Interviewer: The target is a helix-turn-helix transcriptional regulator from an Acidobacteriota bacterium: MKHIQDYYAALLGEFEQVVLLSLLRLGNGTFGAAIRRDIQERIGRELPVSVVYVTLTRMEKKGFVKSYVGEPTKKRGGRRRRHYLIDTPGEHALGRSYRALRRMSEGLEDRLALL

The starting antibody Fv, numbered sequentially along each chain, is: VH: DVQLQESGPSLVKPSQTLSLTCSVTGDSITNGVWSWIRKFPGNRLEYMGYVMYDGSAGYNPSLKSRISITRDTSKNQYYLDLNSVTTEDTATYYCANYNLEYWGQGTLVTVSA VL: DIVLTQSPATLSVTPGNSVSLSCRASQSVIAPLHWYQQKSHESPRLLIKFANQLMSGIPSRFSGSGSGTDFTLSINSVETEDFGMYFCQQDFKFPHTFGGGTKLEIK

Predicted complex (target, then binder):
């Protein structure tokens, strides 16, 4: 029984994958707001602000992302923001999940394109 | 309070496998990412690799094919195996959590004929 | 690999004086640059994370600055317990790397 849970724990959740992909695309030291905008723009649906931040917090605890408080953007002008980076364990987990889905999809590409 | 402790032999002969254990208390090893680091004579530190919460591992390319990091969740331990050692592998070996905030005490391993 | 170059290799100081230790990265590490102290027969101790965030329990005479490629650890009014090795470490890009260290010793 325990080994069955280990199999399922080996894959990222769907939204975790989406957030990590957004971090890869946006690059170094991006903000939660930018991640949310990128995801909304790319998948075409609205996301609550809280869902993005809860997911980032969970992933930081797992070692998938790191965060730090950045410098204000100008002298007195900007507020400090929390910056997020994908971490090496997150890249490792994302690559594994992506390859697993791709392998399961082999031979189905034409059918999937019609859905 | 997370505490880590290394154990294993202090002397290993060339060409053998260096095997070390890290025992973790105060947290479950399924709750994060866990590392091995070594310090050579002359104070050079090298990050060796990590094992993730699901048992998968990542390794420094400098140790490619010689290193294995594994775990036993029932014992709350994770392990370093470094095969085909030479005298250049003589170092103090540390286990630590991924962000390197909590370190074991370190164990000196000497590789000598 | 990102190479971290620490200077000087050895720094002799009289207690009460202030010092700065340098760490330079071969390419930008942005903010994931951390500082450790290691005394004889002890494990490394994390002092500062992300260039300038002082860890809980570390005396306020320690501070860090810099970003990108040039980083500095400062110790204001060195105390006798501060002597030992100091390492910078980056975890921006795998493999994570350490500087060669600066030995802080009594003058």
């Amino acid at each position: 029984m325990k080994h069955i849970q280990d199999y399922y724990a080996a894959l990222l959740g769907e939204f975790e994958q989406v957030v990590l992909l957004s971090l890869l695309r946006l690059g170094n030291g991006t903000f939660g707001a930018a991640i949310r905008r990128d995801i909304q723009e790319r998948i075409g649906r609205e996301l609550p602000v809280s869902v993005v931040y809860v997911t980032l917090t969970r992933m930081e605890k797992k070692g998938f992302v790191k965060s730090y408080v950045g410098e204000p953007t100008k002298k007195r002008g900007g507020r400090r923001r929390r910056h997020y980076l994908i971490d090496t364990p997150g890249e490792h987990a994302l690559g594994r999940s992506y390859r697993a889905l791709r392998r399961m999809s082999e031979g189905l590409e034409d059918r999937l394109a019609l859905l | 309070d997370v505490q880590l402790q290394e154990s294993g032999p202090s002397l290993v002969k060339p060409s053998q496998t260096l095997s070390l254990t890290c025992s973790v208390t105060g947290d479950s090893i399924t709750n994060g990412v866990w590392s091995w680091i070594r310090k050579f004579p002359g104070n050079r530190l090298e990050y060796m690799g990590y094992v993730m919460y699901d048992g998968s591992a990542g390794y420094n390319p400098s140790l490619k094919s010689r290193i294995s990091i594994t775990r036993d969740t029932s014992k709350n331990q994770y392990y370093l195996d470094l095969n085909s050692v030479t005298t250049e592998d003589t170092a103090t070996y540390y286990c630590a959590n991924y962000n390197l905030e909590y370190w074991g005490q370190g164990t000196l391993v000497t590789v000598s004929a | 690999d990102i190479v971290l170059t620490q200077s000087p290799a050895t720094l002799s100081v009289t207690p009460g004086n202030s010092v700065s230790l340098s760490c330079r990265a071969s390419q930008s590490v942005i903010a994931p640059l951390h500082w450790y102290q290691q005394k004889s027969h002890e494990s490394p101790r994390l002092l500062i994370k992300f260039a300038n965030q002082l860890m809980s329990g570390i005396p306020s005479r320690f501070s860090g600055s810099g970003s990108g490629t040039d980083f500095t650890l400062s110790i204001n009014s060195v105390e006798t317990e501060d002597f030992g090795m100091y390492f910078c470490q980056q975890d921006f890009k795998f493999p994570h790397t350490f500087g060669g260290g600066t030995k802080l010793e009594i003058k």

Designer: Every structure and binding effect here is a computer prediction rather than a measurement.

Interviewer: What does methionine in place of heavy-chain Tyr53, in CDR-H2, do?

Designer: It ranks higher and becomes the parent sequence. Tyrosine hydrogen-bonds to the backbone of target Ala9 and lies against Phe64. Methionine gives up that bond, keeps Phe64 and reaches target Lys62. A flexible, nonpolar side chain may fit this spot better than a rigid ring.

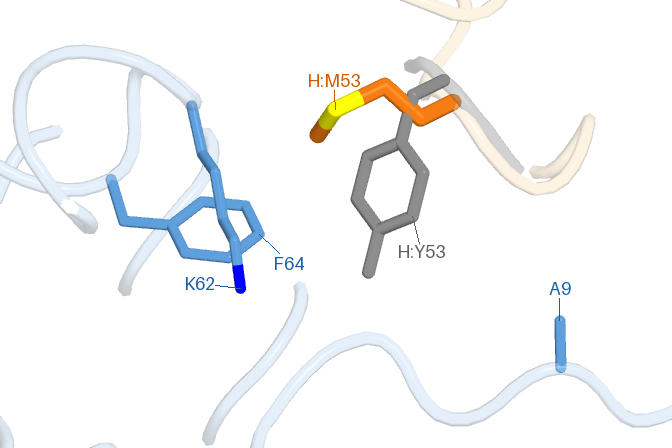
Methionine in place of heavy-chain Tyr53, with the old side chain gray, the new one orange, and target Ala9, Lys62 and Phe64 blue. Dashes in these pictures mark polar contacts in a single prediction; the discussion ignores those that don't recur across predictions.

Interviewer: How about histidine in place of heavy-chain Tyr50, with leucine in place of light-chain Asp91?

Designer: That candidate ranks far lower, and no reliable binding arrangement emerges. In the parent sequence, the CDR-H2 tyrosine meets target Thr88 and hydrogen-bonds to His92, while the CDR-L3 aspartate makes a salt bridge and a backbone hydrogen bond with target Lys66. Leucine cannot pair with that charge, a plausible cost, but either edit could be responsible.

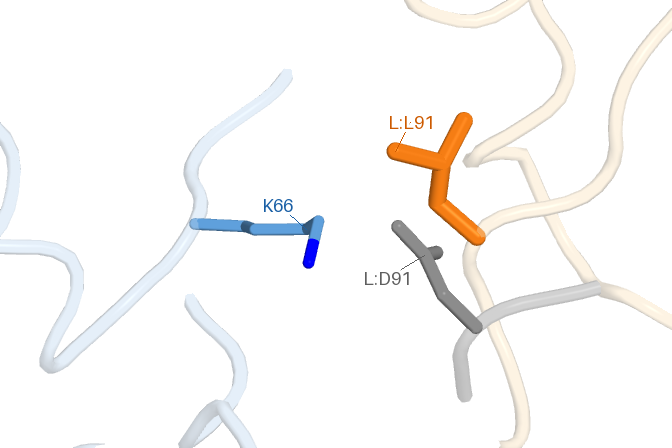
Leucine in place of light-chain Asp91, with target Lys66.

Interviewer: And leucine in place of heavy-chain Met53, plus methionine in place of light-chain Ala31?

Designer: The ranking is about level, so the parent sequence stays. Leucine keeps target Lys62 but loses Phe64. The methionine, in CDR-L1, rests on target Tyr68 just as alanine does, so its extra length finds no new partner.

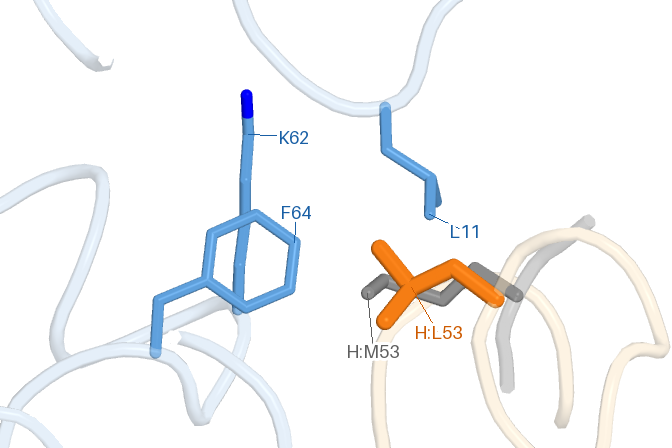
Leucine in place of heavy-chain Met53, with target Leu11, Lys62 and Phe64.

Interviewer: What about glutamine in place of heavy-chain Gly32, in CDR-H1?

Designer: It makes little difference and is not kept. Neither residue has a consistent contact with the target in this setting.

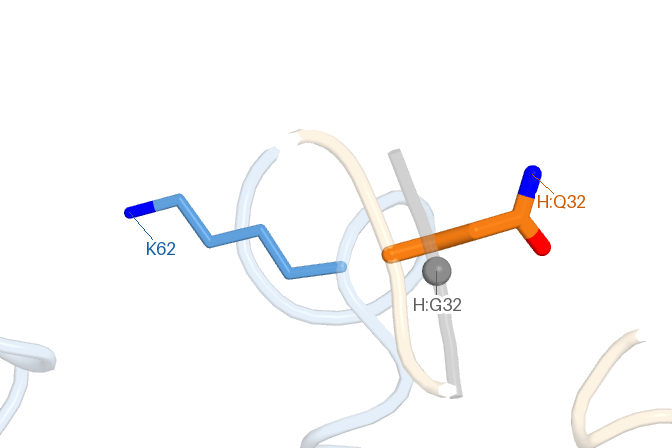
Glutamine in place of heavy-chain Gly32, with target Lys62.

Interviewer: Take aspartate in place of heavy-chain Ser56, glutamine in place of light-chain Phe50 and leucine in place of light-chain Phe94.

Designer: Together they rank lower. In CDR-H2, aspartate trades serine's hydrogen bonds to target His92 and Arg96 for a salt bridge to Arg96. In CDR-L2, glutamine keeps target Tyr68 but exchanges Lys66 for Ser67, and the CDR-L3 leucine still meets target Thr88. Despite gains elsewhere, heavy-chain Tyr50 loses its packing on target Thr88 and His92. The salt bridge may not repay the lost aromatic packing, though no edit is isolated.

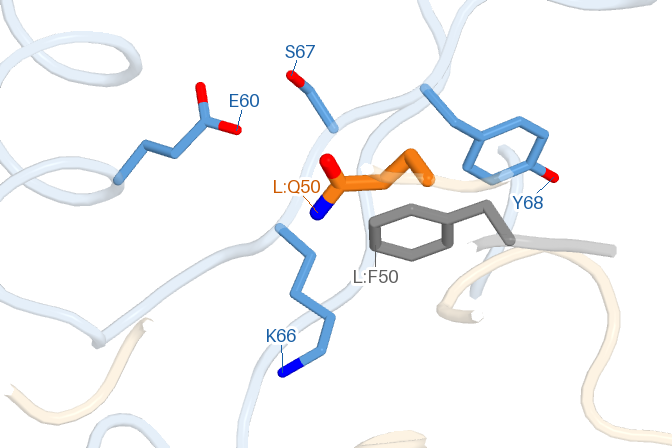
Glutamine in place of light-chain Phe50, with target Glu60, Lys66, Ser67 and Tyr68.

Interviewer: Suppose we have serine in place of heavy-chain Asn31 and leucine in place of light-chain Phe92.

Designer: This pair ranks higher, and both edits enter the parent sequence. The CDR-H1 serine grazes target Lys61, where asparagine has no lasting contact. In CDR-L3, phenylalanine leans on target Leu85, whereas leucine only brushes it and Lys66. Such faint contacts do not explain the gain.

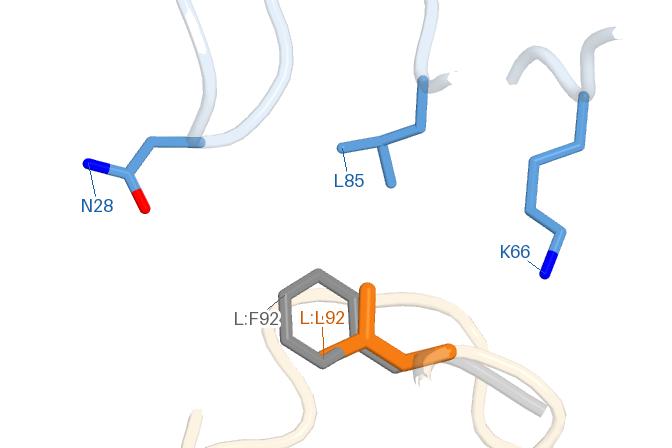
Leucine in place of light-chain Phe92, with target Asn28, Lys66 and Leu85.

Interviewer: What happens with tyrosine in place of heavy-chain Met52 and methionine in place of light-chain Ile30?

Designer: The candidate ranks far lower. In CDR-H2, Met52 lies against Pro89 and His92 of a target helix, while tyrosine keeps only Pro89. Heavy-chain Met53 and Asp54 also lose target Leu11, and light-chain Phe94 loses target Thr88. The CDR-L1 methionine keeps target Asn28 and adds Leu85. The bulky ring may unseat its loop, but the other edit could contribute.

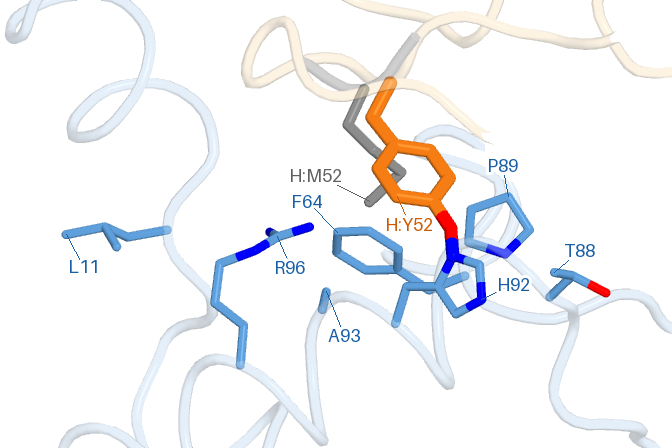
Tyrosine in place of heavy-chain Met52, with target Leu11, Phe64, Thr88, Pro89, His92, Ala93 and Arg96.

Interviewer: Consider, all in the heavy chain, tryptophan in place of Tyr50, phenylalanine in place of Gly58 and valine in place of Tyr98.

Designer: Lower than the parent sequence. Tryptophan covers target Thr88, Pro89 and His92, and phenylalanine presses on His92, but the hydrogen bonds from heavy-chain Tyr50 and Ser56 to that histidine disappear. In CDR-H3, Tyr98 hydrogen-bonds to target Asp87 and packs against it and Pro89, whereas valine just skims Pro89. Added bulk seems a poor substitute for those polar contacts.

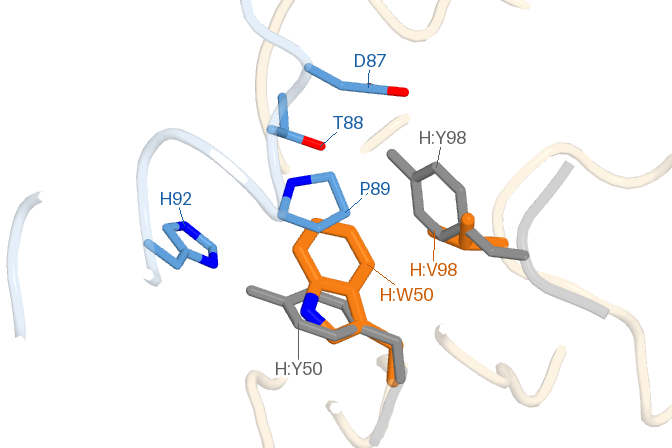
Tryptophan in place of heavy-chain Tyr50 and valine in place of heavy-chain Tyr98, with target Asp87, Thr88, Pro89 and His92.

Interviewer: How does threonine in place of heavy-chain Met52 fare alongside tyrosine in place of light-chain Ala31 and phenylalanine in place of light-chain Gln53?

Designer: It ranks far lower. Threonine loses target His92 and hardly reaches Pro89, while heavy-chain Met53 comes away from target Leu11 and Phe64. Tyrosine keeps alanine's contact with target Tyr68, and the CDR-L2 phenylalanine loses glutamine's light touch on target Tyr68 and Val69. Both chains change, so the cause is uncertain.

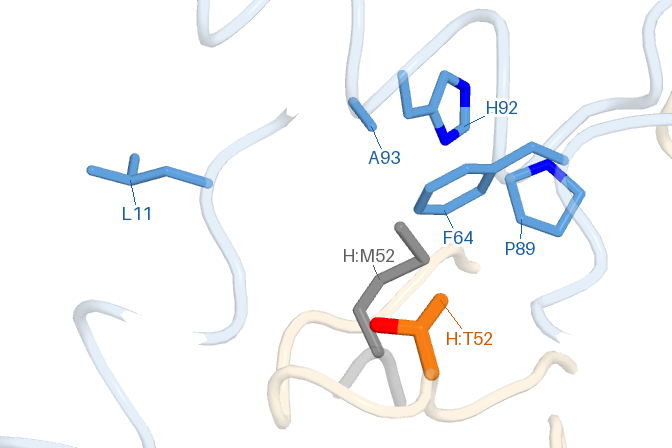
Threonine in place of heavy-chain Met52, with target Leu11, Phe64, Pro89, His92 and Ala93.

Interviewer: And valine in place of light-chain Ala31?

Designer: Essentially a tie, leaving the parent sequence unchanged. Valine sits against target Tyr68 as alanine does, and a little more nonpolar bulk appears to add nothing.

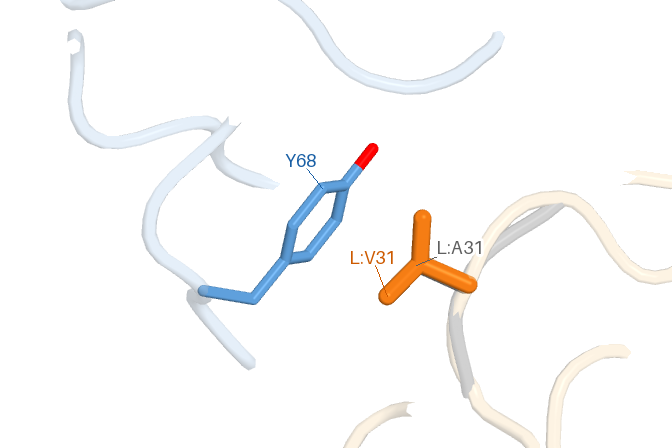
Valine in place of light-chain Ala31, with target Tyr68.

Interviewer: What about threonine in place of heavy-chain Met52 on its own?

Designer: Alone, it ranks lower. It retains target Pro89 but not His92. Heavy-chain Tyr50 picks up that proline, but heavy-chain Val33 loses it, and Met53 again loses target Leu11 and Phe64. Methionine's long, pliable side chain probably seats its neighbors in a way a short, branched one cannot.

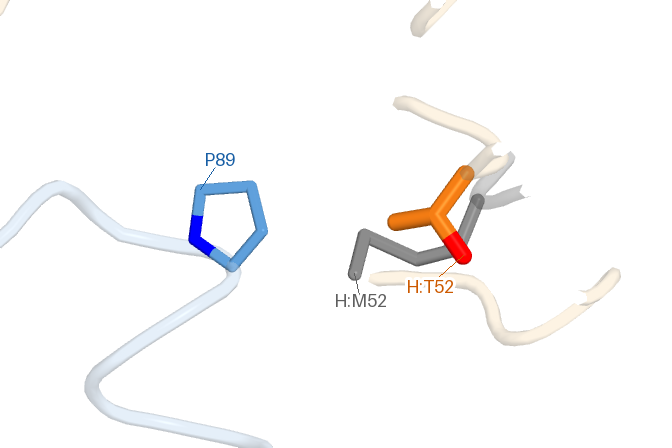
Threonine in place of heavy-chain Met52, with target Pro89 and the old binder laid onto the new pose.

Interviewer: Take glutamine in place of heavy-chain Ser56, with valine in place of light-chain Leu92.

Designer: These rank lower too. Glutamine lies against target Arg96 but lacks serine's hydrogen bond to His92, and heavy-chain Met53 and Asp54 lose target Leu11. Valine brushes target Lys66 and no longer Leu85. Small serine may let CDR-H2 sit closer, although valine's share is unknown.

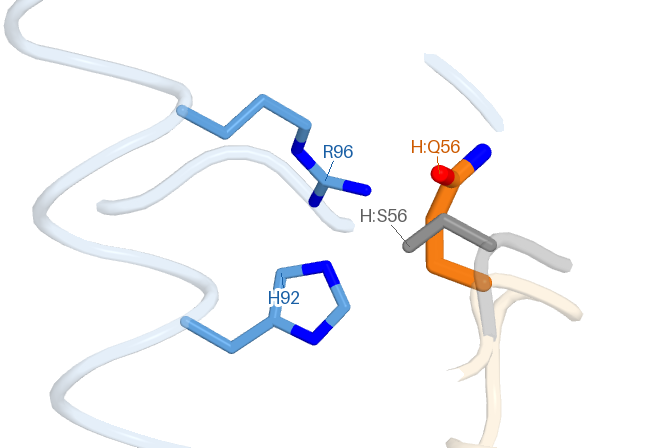
Glutamine in place of heavy-chain Ser56, with target His92 and Arg96.

Interviewer: What does lysine in place of light-chain His96, in CDR-L3, do?

Designer: The rank hardly moves, and the parent sequence stands. Histidine's hydrogen bond to target Thr88 goes, lysine finds no stable partner, and heavy-chain Tyr98 loses target Asp87. The contacts do not explain why this costs so little.

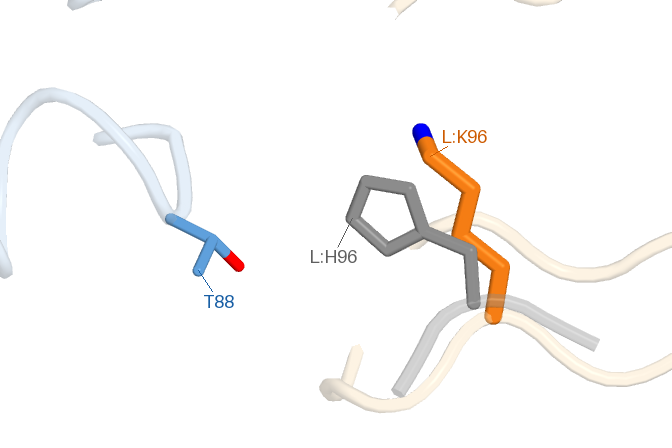
Lysine in place of light-chain His96, with target Thr88.

Interviewer: And glutamine in place of heavy-chain Gly32, proline in place of light-chain Ala31 and lysine in place of light-chain His96, all together?

Designer: The combination ranks higher and becomes the parent sequence. Glutamine now rests on target Lys62, and neighboring heavy-chain Val33 gains a backbone-to-backbone hydrogen bond with that lysine, plus contact with target Phe64. Proline keeps target Tyr68 and may stiffen CDR-L1. The new lysine still lacks a partner, and heavy-chain Ser56 loses its bond to target His92. Glutamine and lysine are each neutral alone, but proline never appears alone, so the gain could come from it or from the combination.

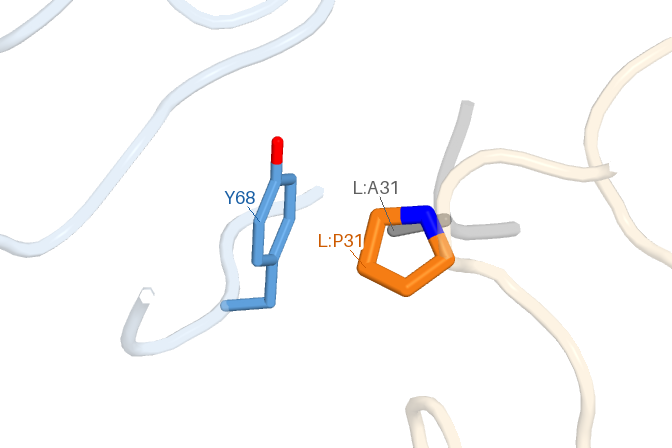
Proline in place of light-chain Ala31, with target Tyr68.

Interviewer: How about glutamine in place of heavy-chain Gly58, aspartate in place of heavy-chain Asn99 and isoleucine in place of light-chain Pro31?

Designer: That ranks far lower. In CDR-H3, asparagine hydrogen-bonds to the backbone of target Glu60. Aspartate loses that bond and puts a negative charge near target Asp87, so repulsion is a likely contributor, though not isolated. Glutamine only grazes target Thr88 and His92, isoleucine keeps target Tyr68, and heavy-chain Ser56 loses its bond to target Arg96.

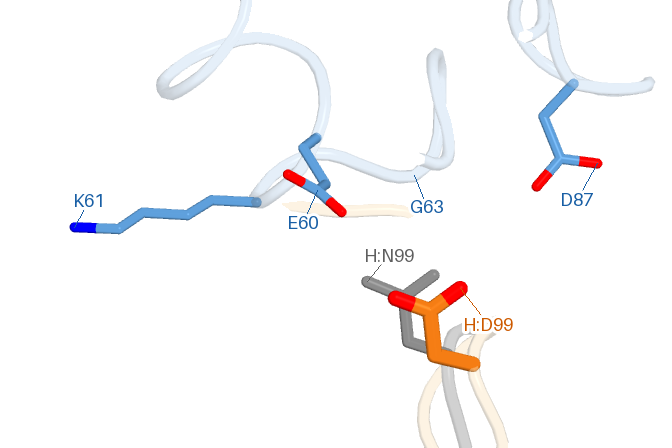
Aspartate in place of heavy-chain Asn99, with target Glu60, Lys61, Gly63 and Asp87.

Interviewer: Which sequence is best overall?

Designer: The one carrying heavy-chain Ser31, Gln32 and Met53 with light-chain Pro31, Leu92 and Lys96. It ranks far higher than the start, and its interface is predicted with confidence: VH: DVQLQESGPSLVKPSQTLSLTCSVTGDSITSQVWSWIRKFPGNRLEYMGYVMMDGSAGYNPSLKSRISITRDTSKNQYYLDLNSVTTEDTATYYCANYNLEYWGQGTLVTVSA VL: DIVLTQSPATLSVTPGNSVSLSCRASQSVIPPLHWYQQKSHESPRLLIKFANQLMSGIPSRFSGSGSGTDFTLSINSVETEDFGMYFCQQDLKFPKTFGGGTKLEIK

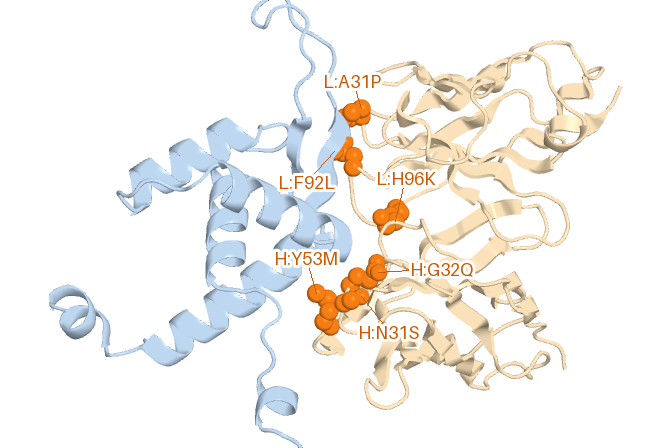
The final complex, with the target pale blue, the binder pale orange and side chains that differ from the start as orange spheres.

Interviewer: So what does this target want from a binder?

Designer: The predictions favor flexible, nonpolar side chains at heavy-chain 52 and 53, where methionines cover target Leu11, Lys62, Phe64, Pro89, His92 and Ala93, with heavy-chain Gln32 and Val33 alongside at Lys62. They favor tyrosines at heavy-chain 50 and 98, which combine packing with hydrogen bonds to target His92 and Asp87. Target Arg96 pairs with heavy-chain Asp54 and small, polar Ser56, and the backbone of target Glu60 with neutral heavy-chain Asn99.

On the target strand, the favored design has light-chain Asp91 balancing Lys66, with light-chain Phe50 and Pro31 against Tyr68. Several of these preferences rest on grouped edits. The clearest thing to avoid is short, branched threonine at heavy-chain 52. More tentatively, the predictions disfavor a bulky ring there, an acid at heavy-chain 99, and removing the acid at light-chain 91.